The binder covers a helical face of its target, a hemerythrin HHE cation binding domain protein from Chrysiogenaceae. This surface mixes hydrophobic side chains with acidic and basic ones. The binder is a nanobody of 118 residues, numbered sequentially along its chain and not by an antibody scheme. Everything said here about structure and binding comes from computation, not measurement.

Target sequence: MALIQELIHDHKELFCLLDEVRQLGVGNETGRQKLMGAKKALLAHLEKEDRHLYPKLEQASRQDPRLGKIYSSFASEMDEISRFAVAFFEHPWEEKNRLDFARDFGKLYATLRQRISREESILYREFEKLST

Starting nanobody: QVKLEESGGGLVQAGGSLRLSCAASGRGFILYNVGWFRQTPGKERELVAAIEFLDGTTHYADSVKGRFTISRDNAKSTVYLQMNSLKPEDTAVYYCAAFRPGEPDPYWGPGTQVTVSS

Here is the predicted structure of the unmutated complex.
Amino acid sequence: MALIQELIHDHKELFCLLDEVRQLGVGNETGRQKLMGAKKALLAHLEKEDRHLYPKLEQASRQDPRLGKIYSSFASEMDEISRFAVAFFEHPWEEKNRLDFARDFGKLYATLRQRISREESILYREFEKLST
Amino acid sequence: QVKLEESGGGLVQAGGSLRLSCAASGRGFILYNVGWFRQTPGKERELVAAIEFLDGTTHYADSVKGRFTISRDNAKSTVYLQMNSLKPEDTAVYYCAAFRPGEPDPYWGPGTQVTVSS
């Protein structure tokens, strides 16, 4: 179906927004607006996965221990990453803490990129195997 | 599955204030819309206030606008209802609920009693 293609598109949109935030910085309103747009894009994407992806993988994992290990790893990491990302986006970033912003943004960016690579190469492919 | 627990209810004089807390556990709570509902004996639960997960948009019943404020702290997995200028008609059991599109039933907390004496 179209779910996996939509999720991959969400990843591309998120990184487009994050790349714009990196260029603009948070010392101006346009950059801060893009940061909030990236937050919304991430949250909407995660809600899609939690509602449409994870329940089906959870159900299938009950009869497949290999899939169960994959599911559990990704589900646990999802909670940790989402809490970390939301805390980052909700921080009151100002010009005076732009160096801290740049450091923490880099950590978030790298974390999300690594996670997304694993989702597309592992998790989404396992989901597609369920839908033939 | 989200589990919710309310706290902060009690007895208060009219004109007073209370702050209710809804603490959540379970995966994905920050991806849920959260609302406060209240119920008096013999009546259906009515929405008091809600906060949307996506952008924090808030909604209030007309009877509480300007007096009640809903907020959420995602780091603590907690939603608050600040209730100011309380009136005897605010007396009810207050319930926290987590809900989202595509799920038929909200997750409900057990409720907390708020009693406003005149």

In the starting model, the binder's CDR1 bridges two helical stretches of the target. Arg27 forms a salt bridge with target Asp50 and lies against Ala75 and Asp79, Ile30 touches Ser82 and Val86, and Leu31 touches Leu46 and Asp50. In CDR2, Phe53, Leu54 and Asp55 together cover target Lys40, Leu43, Ala44 and Glu47. From CDR3, Arg100 pairs with target Asp50 and rests against Arg51. Framework residues Asn74 and Ser77 reach the target around Arg83, Val86 and Glu90. Each mutant is made from the best design so far and compared with it.

Predicted affinity for the target after Leu31Ile, in CDR1, is essentially unchanged. Isoleucine keeps the contacts with target Leu46 and Asp50 and adds Glu47, while binder Ile30 gains target Leu43. However, binder Leu54 loses Leu43, and binder Asn74 loses its backbone hydrogen bond to target Arg83. The gains and losses may simply cancel, and the starting design stays.

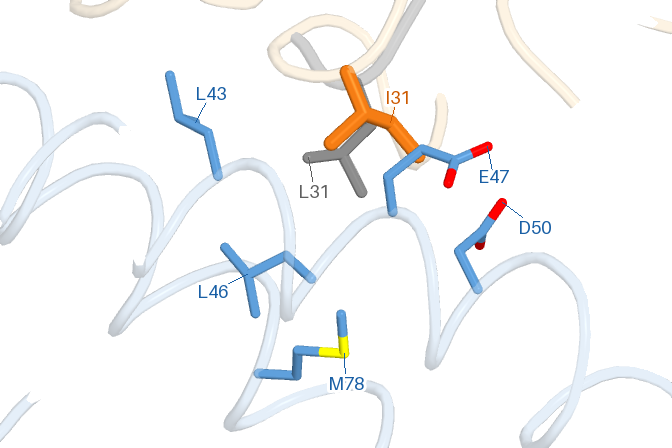
Leu31Ile near target Leu43, Leu46, Glu47, Asp50 and Met78, with the old side chain gray, the new one orange and target residues blue. Throughout, dashed lines are the polar contacts of just the one model drawn; some don't hold up in repeat predictions, and the text doesn't count them.

The binder is changed next door by Ile30Leu, and what follows in the prediction is stronger binding. Isoleucine lies against target Ser82 and Val86, whereas leucine lies against Ser82 and Arg83. Leucine branches one carbon farther from the backbone, which may fit it better to this stretch of helix, even though binder Asn74 loses its backbone hydrogen bond to Arg83. Leu30 is carried forward.

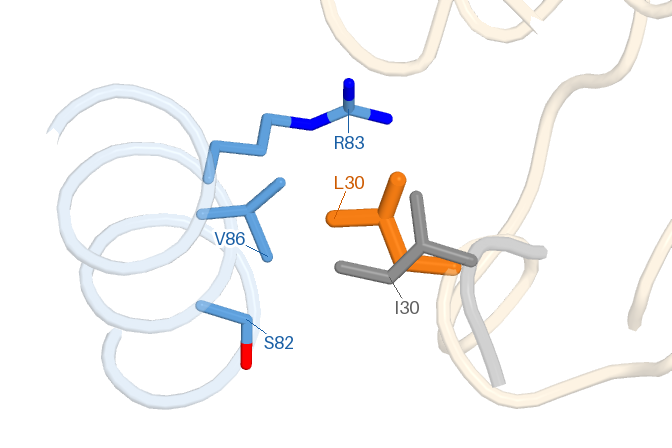
Ile30Leu beside target Ser82, Arg83 and Val86.

Against the target, the CDR3 mutant Arg100Asn is predicted to perform far worse than the best design so far. In that design, the arginine lies along target Glu47 and Arg51 and forms salt bridges with Glu47 and Asp50. With asparagine, no reliable bound arrangement emerges. A short, neutral amide presumably cannot replace a long, positive side chain beside these acids, so Arg100 stays.

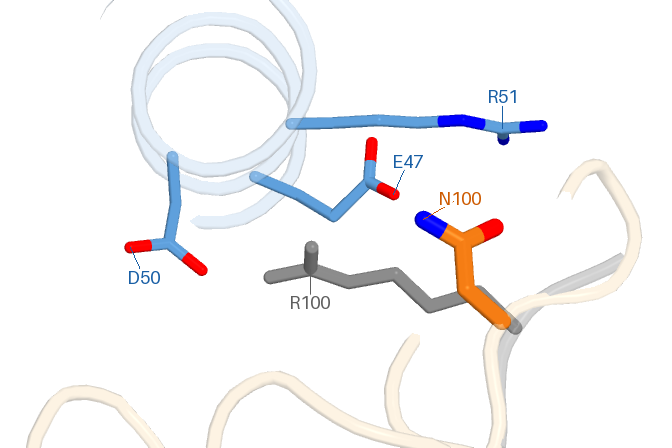
Arg100Asn, laid onto the earlier design's pose, with target Glu47, Asp50 and Arg51.

The modelled interface after Gly28Asp, in CDR1, is plausibly much less stable. Glycine only grazes target Asp79, whereas aspartate makes a salt bridge with Arg83. Meanwhile, the contact with target Val86 passes from binder Asn74 to Leu30. These changes do not account for so large a loss. The new carboxylate may be too near Asp79, or the loop may need glycine's backbone freedom. Gly28 is retained.

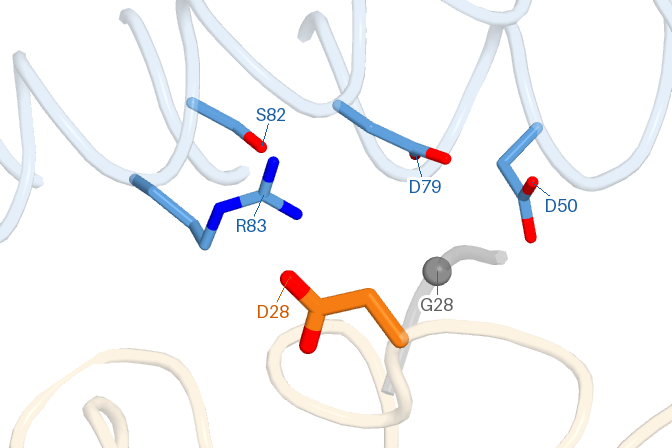
Gly28Asp with target Asp50, Asp79, Ser82 and Arg83.

The computed effect of Asp55Glu, in CDR2, on binding is negative. Aspartate sits against target Lys40, and the longer glutamate keeps that contact and adds a salt bridge. The contacts therefore do not explain the decline. In general, an exposed ion pair competes with water and may not repay the cost of holding a flexible side chain still. Asp55 remains.

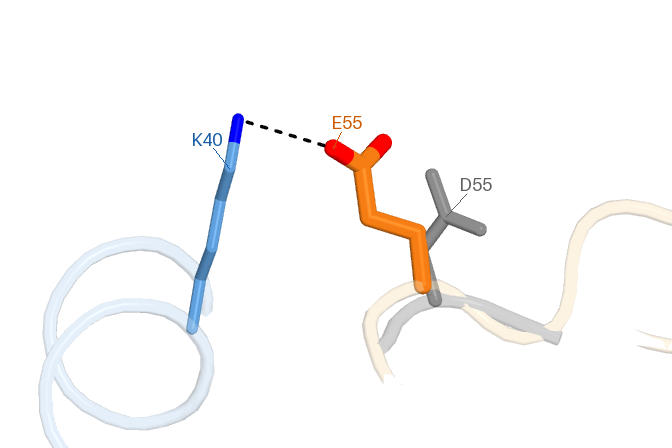
Asp55Glu beside target Lys40.

With Leu54Ala, also in CDR2, the binder's predicted hold on the target is far looser. Leucine covers target Lys40, Leu43 and Ala44, where the lysine's carbon chain and the two nonpolar residues offer a hydrophobic patch. The alanine mutant cannot be placed on the target with confidence. A lone methyl group is probably too small to cover the patch, and Leu54 is kept.

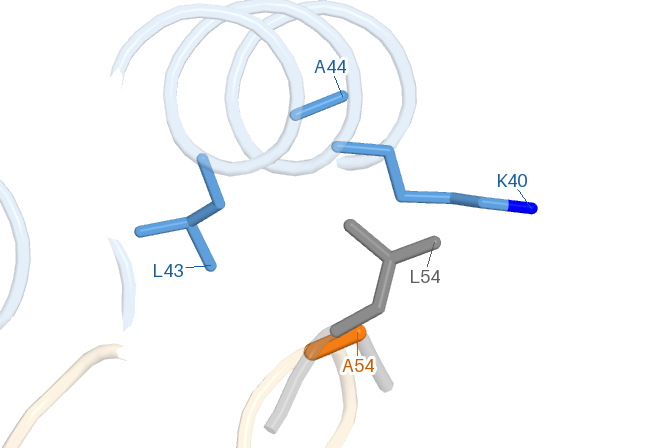
Leu54Ala with target Lys40, Leu43 and Ala44.

Predicted affinity after Arg100Gly is sharply reduced. Glycine has nothing with which to replace the arginine's salt bridges to target Glu47 and Asp50 or its contact with Arg51, and the model settles on no dependable complex. As with asparagine, the loss of both reach and charge is the likely cause. The best design so far still carries Ile30Leu alone.

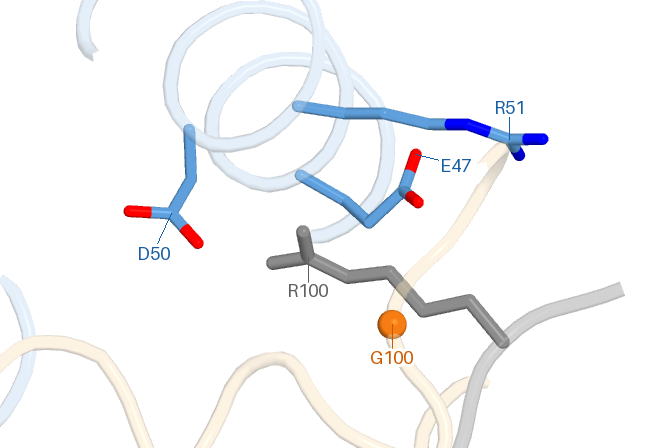
Arg100Gly, superimposed on the earlier design's pose, near target Glu47, Asp50 and Arg51.

The binder is changed again by Leu31Ile, now with leucine at position 30, and the predicted result is enhanced binding. Both the old and the new residue 31 touch target Leu46, Glu47 and Asp50. The differences lie elsewhere: binder Leu30 gains target Val86, and binder Arg100 no longer rests on target Arg51. The same mutation was neutral beside Ile30, which suggests that these neighbours settle against the target as a pair. Ile31 is carried forward with Leu30.

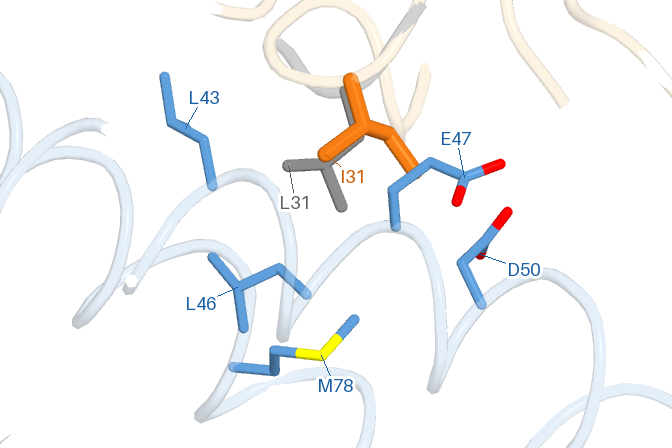
Leu31Ile among target Leu43, Leu46, Glu47, Asp50 and Met78.

The Asp55Gly mutant is expected to bind far worse than the best design so far. In this background, aspartate both lies against target Lys40 and forms a salt bridge with it, while glycine hardly reaches the lysine. Lost charge and contact, or a floppier loop, could be responsible. Since glutamate also fell short, the position seems to suit the short acid specifically, and Asp55 stays.

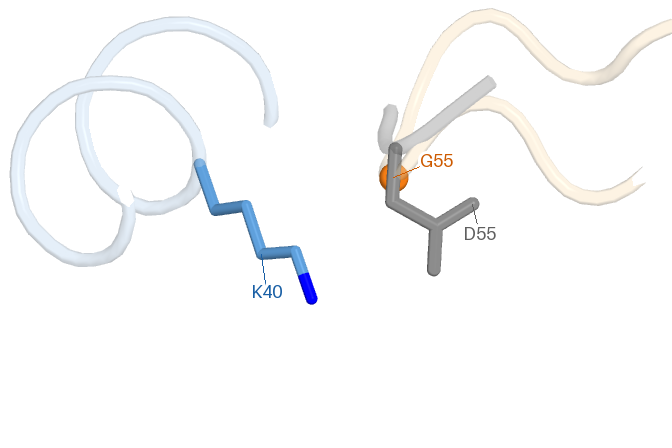
Asp55Gly next to target Lys40.

After Pro101Tyr, in CDR3, the modelled interface is plausibly more stable. Proline and tyrosine make the same backbone hydrogen bond to target Arg51, and the aromatic ring adds no evident contact. What is new is a salt bridge from binder Glu103 to Arg51. Removing proline's constraint on the backbone may let the loop bring this glutamate into range. Tyr101 joins Leu30 and Ile31 in the best design so far.

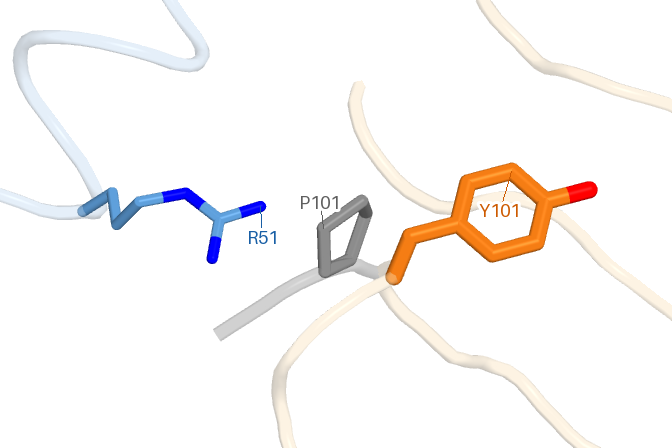
Pro101Tyr beside target Arg51.

The predicted effect of Leu30Ile, which restores the original residue, is strongly negative. Leucine now spans target Ser82, Arg83 and Val86, but isoleucine keeps only Val86. The two are isomers of similar hydrophobicity, so shape is the likely difference. This agrees with the earlier comparison at this position, and Leu30 is retained.

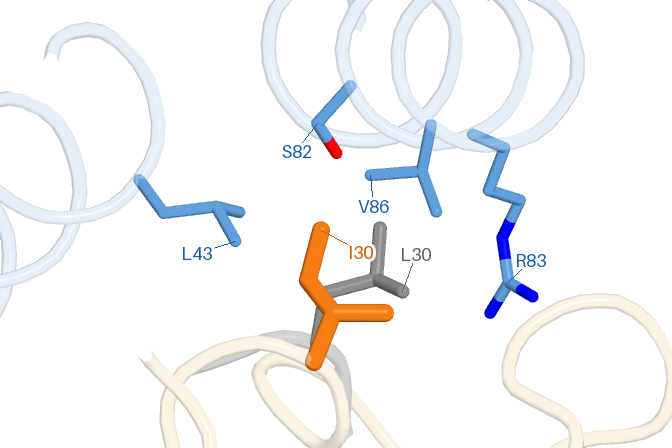
Leu30Ile with target Leu43, Ser82, Arg83 and Val86.

Changing CDR2 by Phe53Leu makes the computed hold on the target much looser. The phenylalanine ring lies across target Leu43 and Glu47, and with leucine no trustworthy binding mode is found. Hydrophobicity alone appears insufficient here, perhaps because a broad, flat ring covers surface that a smaller, branched side chain cannot. Phe53 stays.

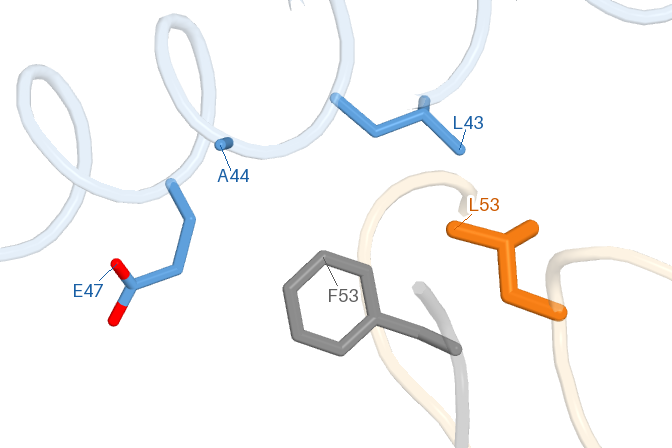
Phe53Leu near target Leu43, Ala44 and Glu47.

Modelled affinity after Leu30Gly is greatly reduced. The side chain that meets target Ser82, Arg83 and Val86 is gone, and the mutant's position on the target becomes uncertain. Glycine would leave a gap against this helix and could also loosen CDR1, so the mutation is dropped.

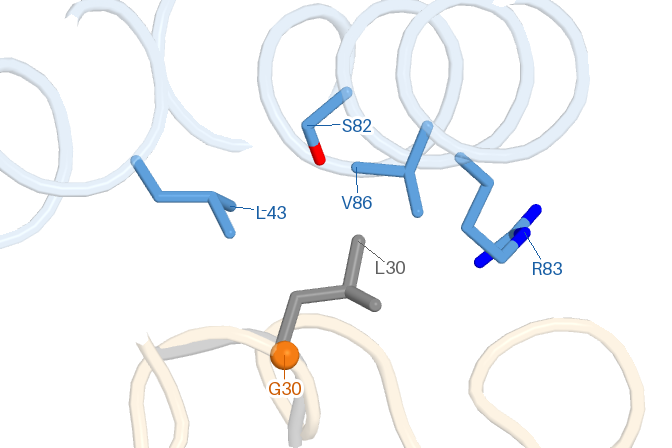
Leu30Gly, placed on the earlier design's pose, with target Leu43, Ser82, Arg83 and Val86.

The binder is changed by Leu30Gln, and a severe impairment of binding is predicted. Glutamine is roughly the size of leucine, yet it yields no convincing complex in which to replace the contacts with target Ser82, Arg83 and Val86. Its polar amide may be costly to bury there. Together with isoleucine and glycine, this suggests that the site needs bulk, nonpolar character and the proper branching at once. Leu30 remains.

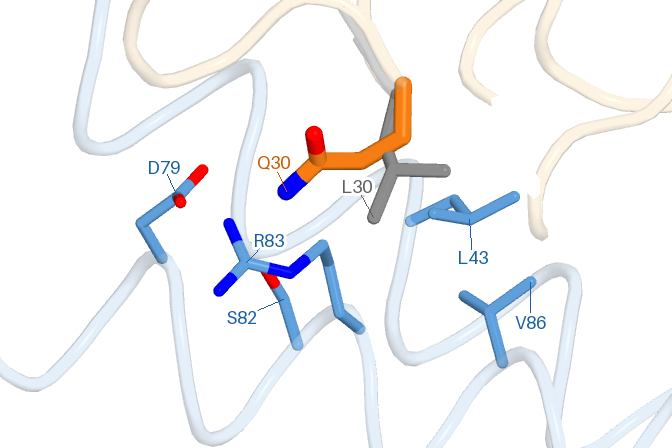
Leu30Gln, overlaid on the earlier design's pose, with target Leu43, Asp79, Ser82, Arg83 and Val86.

In the prediction, the Tyr101Arg mutant performs on par with the best design so far. Arginine preserves the backbone hydrogen bond to target Arg51, and elsewhere binder Asp55 gains a salt bridge with target Lys40. That such different side chains do equally well supports the idea that position 101 acts through its backbone, and that the earlier gain came from losing proline. With no clear advantage to arginine, Tyr101 is kept.

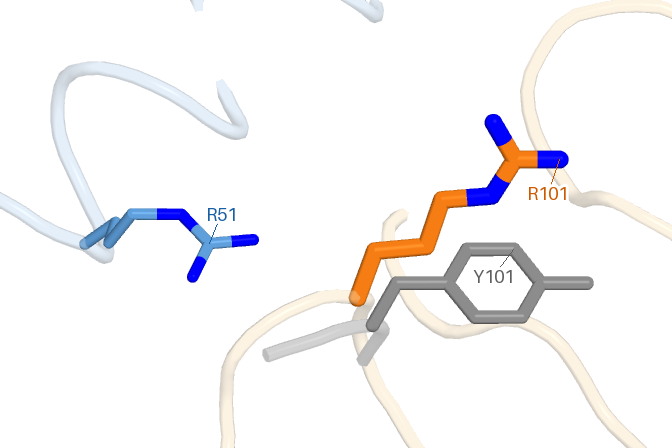
Tyr101Arg next to target Arg51.

The computed interface after Arg100Lys is plausibly far less stable. Arginine lies against target Glu47 and pairs with Asp50, despite the like charge of Arg51 nearby. Lysine keeps only the Asp50 salt bridge. Binder Tyr101 now leans on target Arg51 but loses its backbone hydrogen bond to it, and the salt bridge from binder Glu103 disappears. Added contacts from binder Arg27 to target Asp79 and from binder Leu54 to target Leu43 do not compensate. Charge alone seems not to suffice, and arginine's flat guanidinium group may help organize the loop. Arg100 stays.

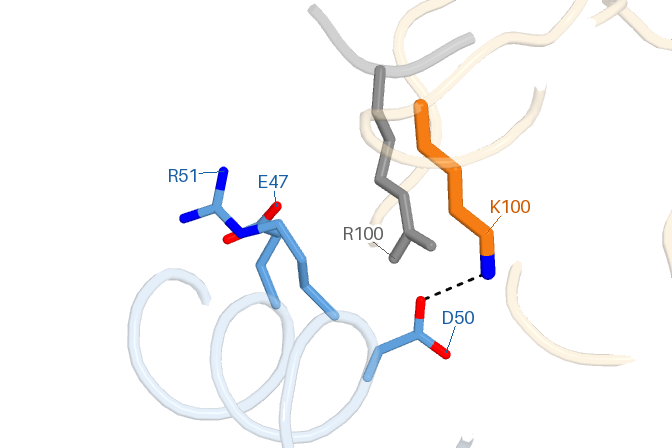
Arg100Lys with target Glu47, Asp50 and Arg51.

The predicted effect of Arg100Gly, now in the presence of Ile31 and Tyr101, is again strongly negative. The contact with target Glu47 and the salt bridge to Asp50 are removed, and no credible bound structure results. Relief from the like charge of target Arg51, and the gains made elsewhere, apparently cannot make up for the arginine. The mutation is discarded.

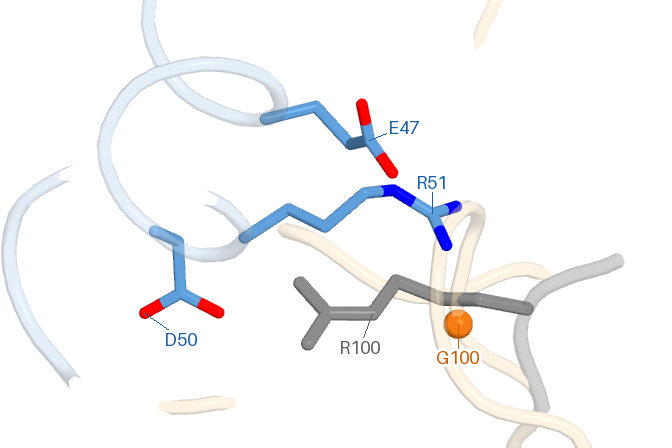
Arg100Gly, laid onto the earlier design's pose, beside target Glu47, Asp50 and Arg51.

The best design overall is Ile30Leu+Leu31Ile+Pro101Tyr. It is predicted to bind far better than the starting nanobody, and its interface is modelled with confidence.

Final nanobody: QVKLEESGGGLVQAGGSLRLSCAASGRGFLIYNVGWFRQTPGKERELVAAIEFLDGTTHYADSVKGRFTISRDNAKSTVYLQMNSLKPEDTAVYYCAAFRYGEPDPYWGPGTQVTVSS

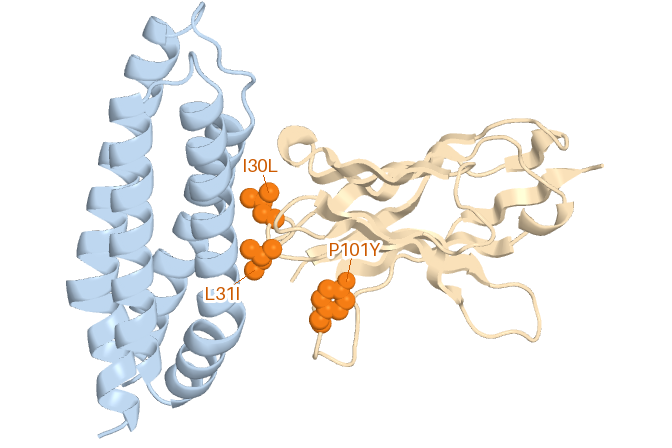
The whole final complex, with the target pale blue, the binder pale orange and the side chains that differ from the start as orange spheres.

For this target, the predictions favor closely fitted hydrophobic side chains flanked by particular charged ones. In CDR1, they favor leucine at 30 against target Ser82, Arg83 and Val86, and with it isoleucine at 31 against Leu46, Glu47 and Asp50. In CDR2, they favor the phenylalanine ring at 53 over target Leu43 and Glu47, leucine's bulk at 54 over Lys40 and Ala44, and the short acid aspartate at 55 beside Lys40. In CDR3, they favor arginine at 100 for target Glu47 and Asp50. Position 101 does better with tyrosine or arginine than with proline, in a loop that offers target Arg51 a backbone hydrogen bond and the charge of Glu103. Binder Arg27 against target Ser76, and Asn74 against Val86 and Glu90, also belong to the final interface, though neither was varied.

The predictions argue against shrinking the side chains at 30, 53, 54, 55 or 100, against a polar amide at 30, and against aspartate in place of Gly28. They also warn against assuming that similar residues are interchangeable, since isoleucine at 30, glutamate at 55 and lysine at 100 all fall short. An added salt bridge is not enough by itself: the computed gains come from changes that appear to improve how the loops fit this surface.